The target is bacterial dihydrofolate reductase.

Target sequence: MVVAVAENGIIGKGGDMPWRLPSDLKHFKQVTMGCPIIMGRLTWESIGRPLPGRVNIVISRSALDLPDGVVGVATPEEALDAAGDAETVMIIGGGQIYKLFEPQAATIHLTEVHAEPDGDTAFALQEADAWQEISRERFSAGENDSADYSFITLKRI

Starting binder: GEEERRELLELMERVVAKFKRRAIELKEILKKEGESKEDQAELLTYFIIRYSGMAYNAAQSPDNSPESKALRARIRRKTMRLMKKELRKVLQ

Predicted starting complex, target first:
């Protein structure tokens, strides 16, 4: 799973993200490149194109009209089967798919934004105690980043 | 209910408006940093994914009735479609 959240758990305020962090988007590319990616139907519809360099797997209970090279499946089990024997498979969302896969996920790639913004929308793991931080690398805000941040890897205990 | 529908539509409108403004800003940042047009498009696609996750959590409700779930799904679909439309404009 690949997620970004502030230190206080906030991810949104008034329909907006309360930070600017282009560096997070570059990290998203880095951690997912070369891995099969699993997304929900709505995420697929919003991106409207396959992400290059990765096997794109879309979960939908309904049949989808997908371009060649994009794999449509109906269940999480079928999505993992479609990923084959890949060493790593990335869950990229949306939120419904994160909830569906969190019990089965082995790893979370977390961007922690070093800020405590006001907000009305939070993110929390369903099984917070099931995860152990195995690495953390902190970065200072770049010119266009609004805060310092850390890239954190959580592994299931 | 009608109150939930109104609240979800207001959220959708805010999300789309904020995304539009932030996507324009982000594209200009990436352009100034020398990112190729292809990389601008790809990074903005990740940006829409981040907004999608925030919007999903903002719309969550303890109401698990089929009607409420269907309403949230319908509004979420429209939100995603509108953000995709704005992204296409930004990338033109």
């Amino acid at each position: 799973m690949v997620v970004a959240v502030a230190e206080n758990g906030i991810i949104g305020k008034g329909g907006d993200m309360p930070w600017r962090l282009p560096s997070d988007l570059k990290h998203f590319k880095q951690v997912t490149m070369g891995c099969p990616i699993i997304m929900g139907r709505l995420t697929w519809e919003s991106i409207g194109r396959p992400l290059p360099g990765r096997v794109n797997i879309v979960i939908s209970r309904s049949a989808l009209d997908l371009p060649d090279g994009v794999v449509g499946v109906a269940t999480p089990e079928e999505a993992l089967d479609a990923a084959g024997d890949a060493e790593t498979v990335m869950i990229i969302g949306g939120g419904q798919i994160y909830k569906l896969f969190e019990p089965q996920a082995a790893t979370i790639h977390l961007t922690e934004v070093h800020a405590e913004p006001d907000g009305d929308t939070a993110f929390a793991l369903q099984e917070a105690d099931a995860w152990q931080e195995i690495s953390r690398e902190r970065f200072s805000a770049g010119e266009n980043d609004s805060a310092d941040y850390s890239f954190i890897t959580l592994k299931r205990i | 209910g009608e109150e939930e529908r109104r609240e979800l539509l207001e959220l959708m409108e805010r999300v789309v408006a904020k995304f539009k403004r932030r996507a324009i800003e982000l594209k200009e940042i990436l352009k100034k940093e020398g990112e190729s047009k292809e990389d601008q498009a790809e990074l903005l696609t990740y940006f829409i994914i981040r907004y999608s996750g925030m919007a999903y959590n903002a719309a969550q409700s303890p109401d698990n009735s089929p009607e409420s779930k269907a309403l949230r799904a319908r509004i979420r679909r429209k939100t995603m479609r509108l953000m995709k439309k704005e992204l296409r404009k930004v990338l033109q």

All structures and binding outcomes here are computational predictions, and none has been measured.

What happens with F47A, which removes a ring on the binder's second helix that rests against target M17 and L25? Predicted affinity stays about the same, so the starting design remains the running best. Alanine only grazes target L25, which suggests that the ring's contacts are dispensable here.

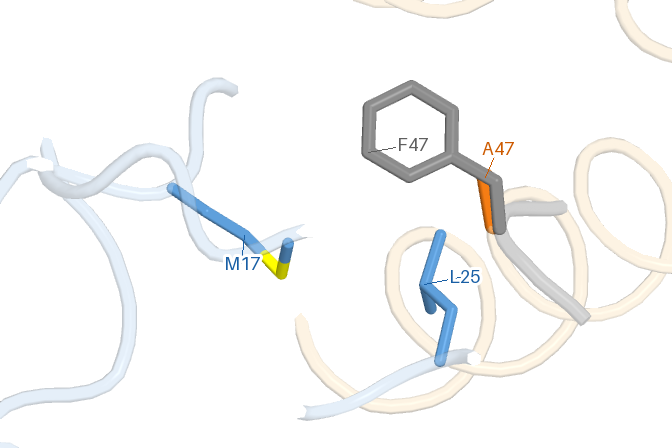
F47A beside target M17 and L25, with the old side chain in gray, the new one in orange and target residues in blue. Only one of the repeated predictions is pictured each time, with dashes for its possible hydrogen bonds; only those that persist from model to model count as bonds in the text.

Farther along that helix, N57 lies against target I11, so how does N57I fare? Predicted binding is essentially unchanged, and the mutant is set aside. Isoleucine reaches target T121 and F123 as well as I11, but the wider contact brings no evident benefit.

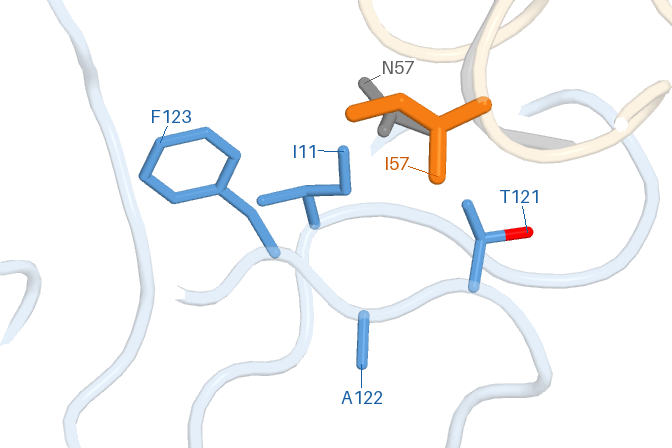
N57I with target I11, T121, A122 and F123.

What about S52H, at a second-helix position with no consistent target contact? Again predicted affinity holds level, and serine stays. Histidine meets target L42 and T43 and hydrogen-bonds to the latter, though the cost of burying a polar ring may offset that gain.

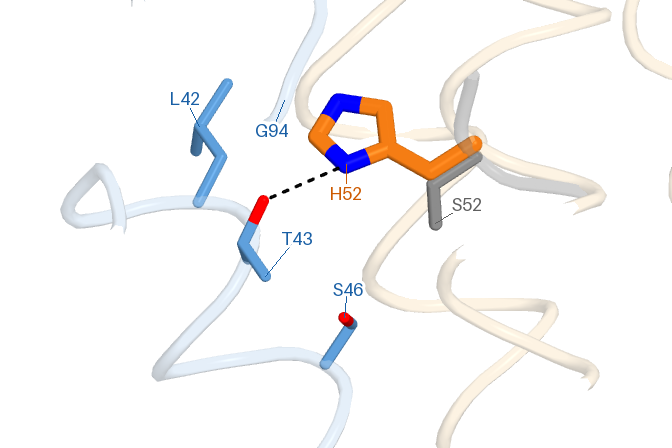
S52H with target L42, T43, S46 and G94.

Does A73V matter, given that this third-helix alanine also lacks a regular partner on the target? The mutant is expected to bind about as well as the start and is not kept. Valine merely brushes target L42, probably too lightly to contribute.

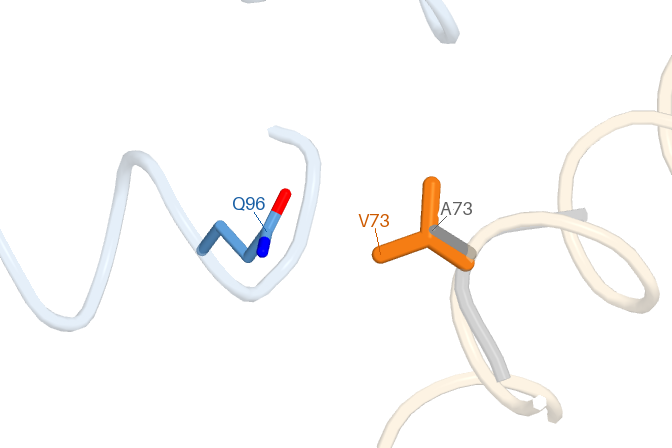
A73V with target Q96.

Binder K18, on the first helix, touches target G15 and D16, while K84, on the third, touches target S46. What does K18N/K84N do? Predicted affinity rises, and this mutant becomes the running best. N18 hydrogen-bonds to the backbone of target G14 and G15 and still touches D16, while N84 stays against target S46. Nearby, binder R14 gains a hydrogen bond to target G14, and binder R21 a salt bridge to target D16. A short amide may suit the backbone of this glycine-rich loop, but neither substitution is tested alone, so the credit belongs to the pair.

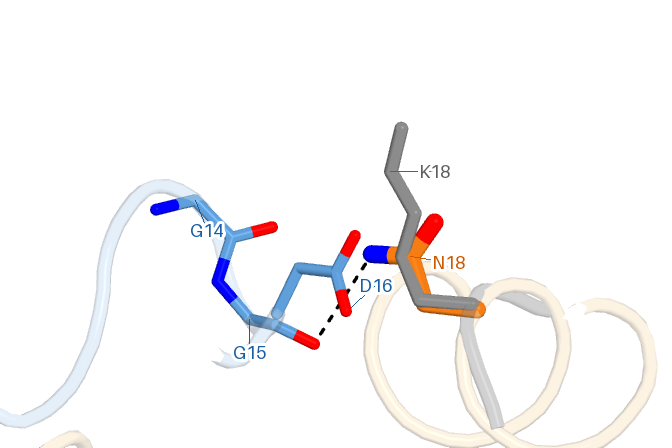
K18N with target G14, G15 and D16.

How does the design respond to I48A, which trims a second-helix side chain lying on target S46? There is little change in predicted binding, and isoleucine is retained. Alanine skims target S46 and I47, and new contacts elsewhere, such as binder Y56 against target L42, may compensate.

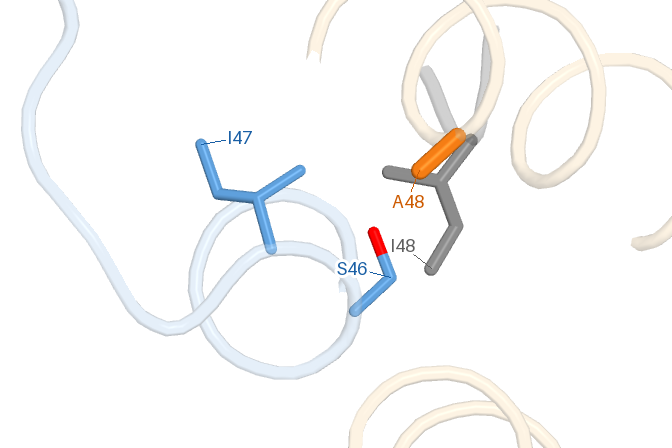
I48A with target S46 and I47.

What comes of R76L, where the third-helix arginine now only just reaches target Q96? It is predicted to improve binding and joins K18N/K84N in the running best. Leucine settles against target L42, as does binder Y56, while binder R77 and M80 pick up target E45. A nonpolar side chain is probably a better neighbor for the target's leucine than a long, charged one.

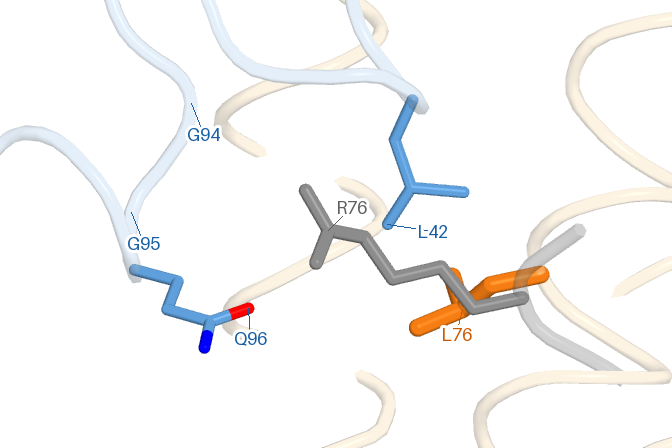
R76L with target L42, G94, G95 and Q96.

On the second helix, I48 now contacts target S46 and I47. Binder R50 forms a salt bridge with target D24, hydrogen-bonds to the backbone of V2, and touches V3, A4 and M17. Where does I48A/R50Y lead? Predicted affinity is about the same, so neither substitution is carried forward. A48 makes only glancing contact, while Y50 hydrogen-bonds to target D24 and lies against A4, L25 and F28. The ring and its hydroxyl may stand in for arginine's interactions, although R50Y is not tested alone.

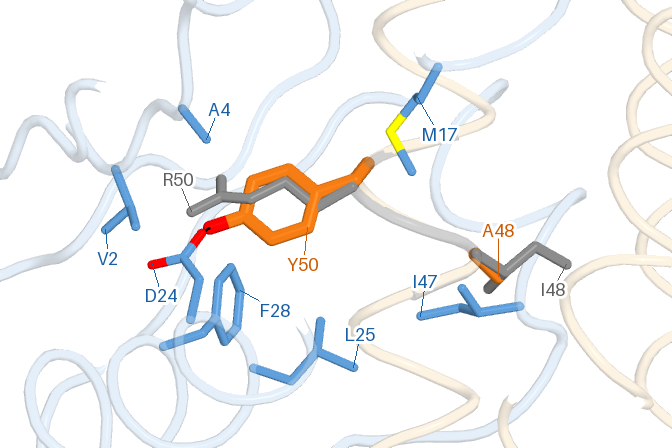
I48A/R50Y with target V2, A4, M17, D24, L25, F28 and I47.

Back at binder F47, still resting on target M17 and L25, what is the effect of F47I? Predicted affinity falls, and phenylalanine stays. Isoleucine touches the same residues, but binder I49 loses target T43 and binder M54 loses target M17. Since alanine was tolerated in the starting design, losing the ring is unlikely to be the whole explanation. Isoleucine's branch close to the backbone may fit awkwardly here and shift its neighbors.

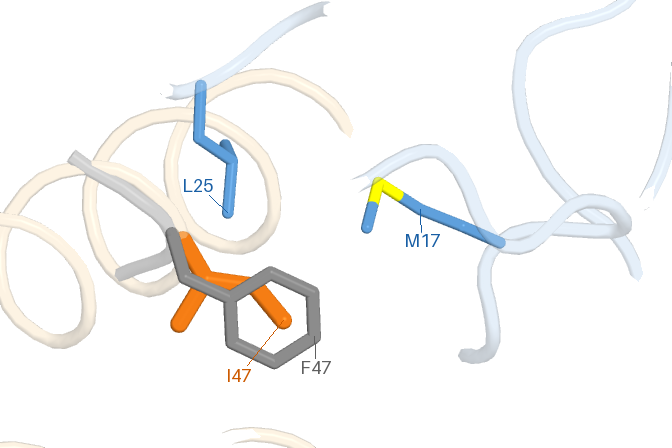
F47I with target M17 and L25.

First-helix V15 sits against target G15. Second-helix Y51 hydrogen-bonds to target D16 and the G15 backbone, and lies along D16 and M17. How does V15N/Y51R compare with the running best? It is expected to be a far weaker binder and is dropped. R51 forms a salt bridge with target D16 and still touches M17, but N15 hardly reaches the loop, and binder N18 loses its hold on target G14, G15 and D16. The new charge pair apparently cannot replace a close fit to this loop, though either substitution, or both, could be responsible.

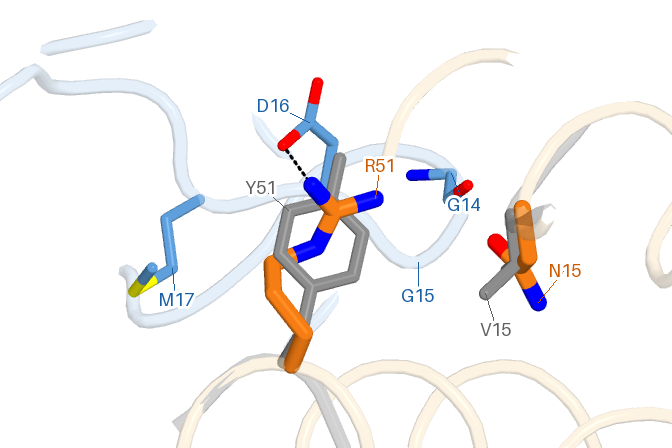
V15N/Y51R with target G14, G15, D16 and M17.

What if L43V shortens the second-helix leucine that contacts target L25 and K26? This is predicted to impair binding, so leucine is kept. Valine holds on to target L25 but not K26, and binder Y46 no longer rests against target R54. Leucine's extra reach probably matters for spanning this target helix.

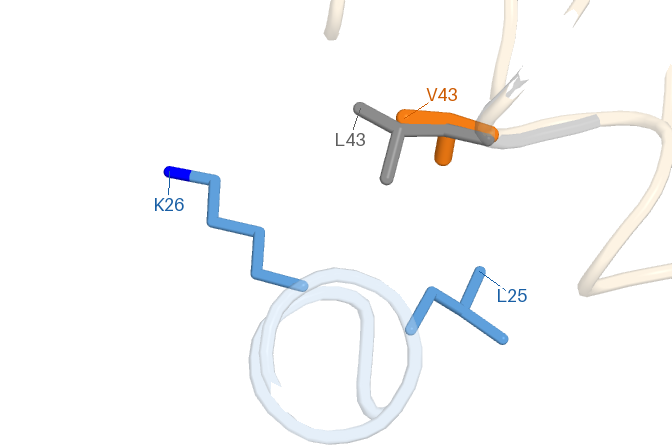
L43V with target L25 and K26.

Does I29L make a difference where the first helix meets target N144? Predicted affinity hardly moves, and the running best stands. Leucine keeps that contact, suggesting that either shape serves, even though binder E33 loses its salt bridge to target K26.

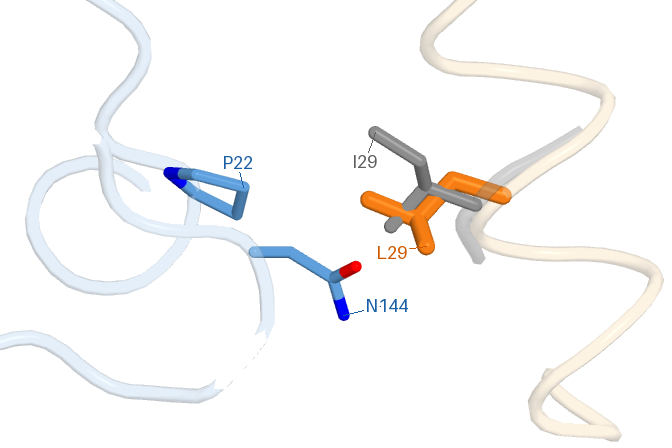
I29L with target P22 and N144.

Second-helix I49 nestles among target F28, T43 and I47, so what follows from I49E? The mutant is expected to bind more weakly and is left behind. Glutamate touches target F28 and G93 and hydrogen-bonds to Y98 and the G94 backbone, but gives up T43 and I47. Those bonds probably fail to repay the cost of moving a charge out of water into largely nonpolar surroundings.

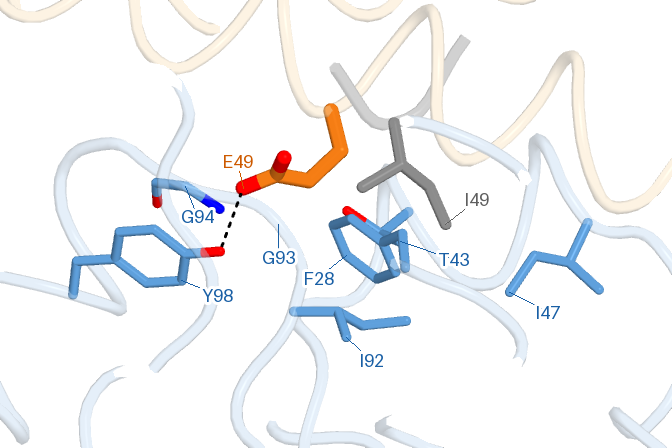
I49E with target F28, T43, I47, I92, G93, G94 and Y98.

How about N57D, now that the asparagine both touches target I11 and hydrogen-bonds to the backbone of target A122? Binding is predicted to be much the same, and asparagine remains. Aspartate keeps the I11 contact without the hydrogen bond. Together with N57I, this suggests a position tolerant of quite different chemistries.

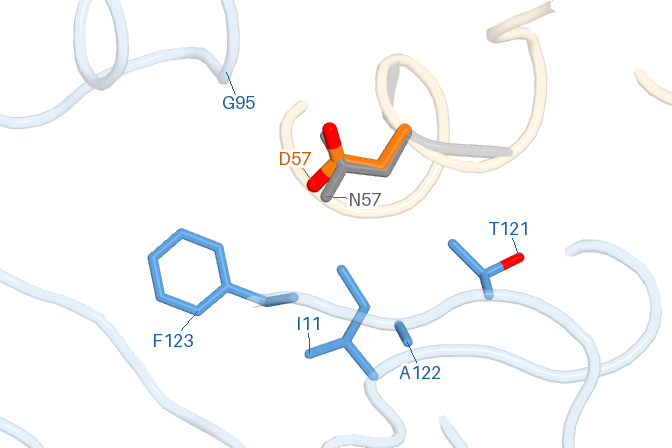
N57D with target I11, G95, T121, A122 and F123.

Second-helix Y46 lies against target L25, F28, K29, L51 and R54, and hydrogen-bonds to that arginine. What does Y46I bring? Predicted affinity rises, making this the running best. Isoleucine lets go of target R54 but keeps the other partners, while target K29 gains a salt bridge with binder D39 and contact with binder L43. The smaller nonpolar side chain may let the helix seat more comfortably. That salt bridge also appears in mutants predicted to bind more weakly, so it is unlikely to explain the gain alone.

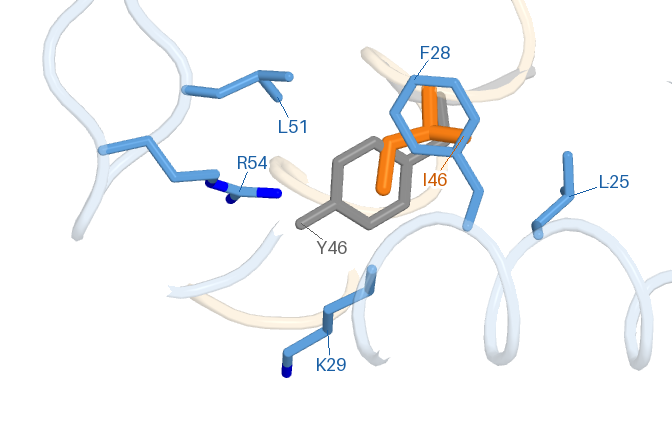
Y46I with target L25, F28, K29, L51 and R54.

The best design overall carries K18N/Y46I/R76L/K84N. It is expected to be a far stronger binder than the start, and its interface is modelled with confidence.

Final binder: GEEERRELLELMERVVANFKRRAIELKEILKKEGESKEDQAELLTIFIIRYSGMAYNAAQSPDNSPESKALRARILRKTMRLMNKELRKVLQ

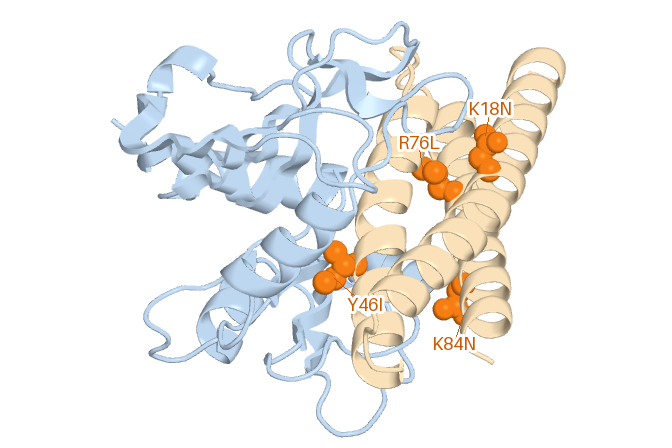
The final complex, with the target in pale blue, the binder in pale orange and the side chains that differ from the start as orange spheres.

For this target, the predictions favor a nonpolar core on the binder's second helix: leucine at 43 to reach target L25 and K26, isoleucine over tyrosine at 46 against target F28 and L51, and isoleucine at 49 between target F28 and I47. On the third helix, they favor leucine at 76 beside target L42.

Around that core, they favor polar groups fitted to the target's backbone and charges. Binder N18 and N84, favored as a pair, bond to backbone at target G15 and at S46 and I47, respectively. Binder V15 and Y51 line the glycine-rich loop, R21 and R22 pair with target D16, and position 50 offers a hydrogen-bond donor to target D24. Binder positions 29, 48, 52, 57 and 73 tolerate the substitutions tried.

The predictions argue against a negative charge at binder position 49, valine at 43, isoleucine at 47 and the V15N/Y51R combination. They also suggest judging a side chain by how it fits its surroundings, since added contacts often leave predicted affinity no higher.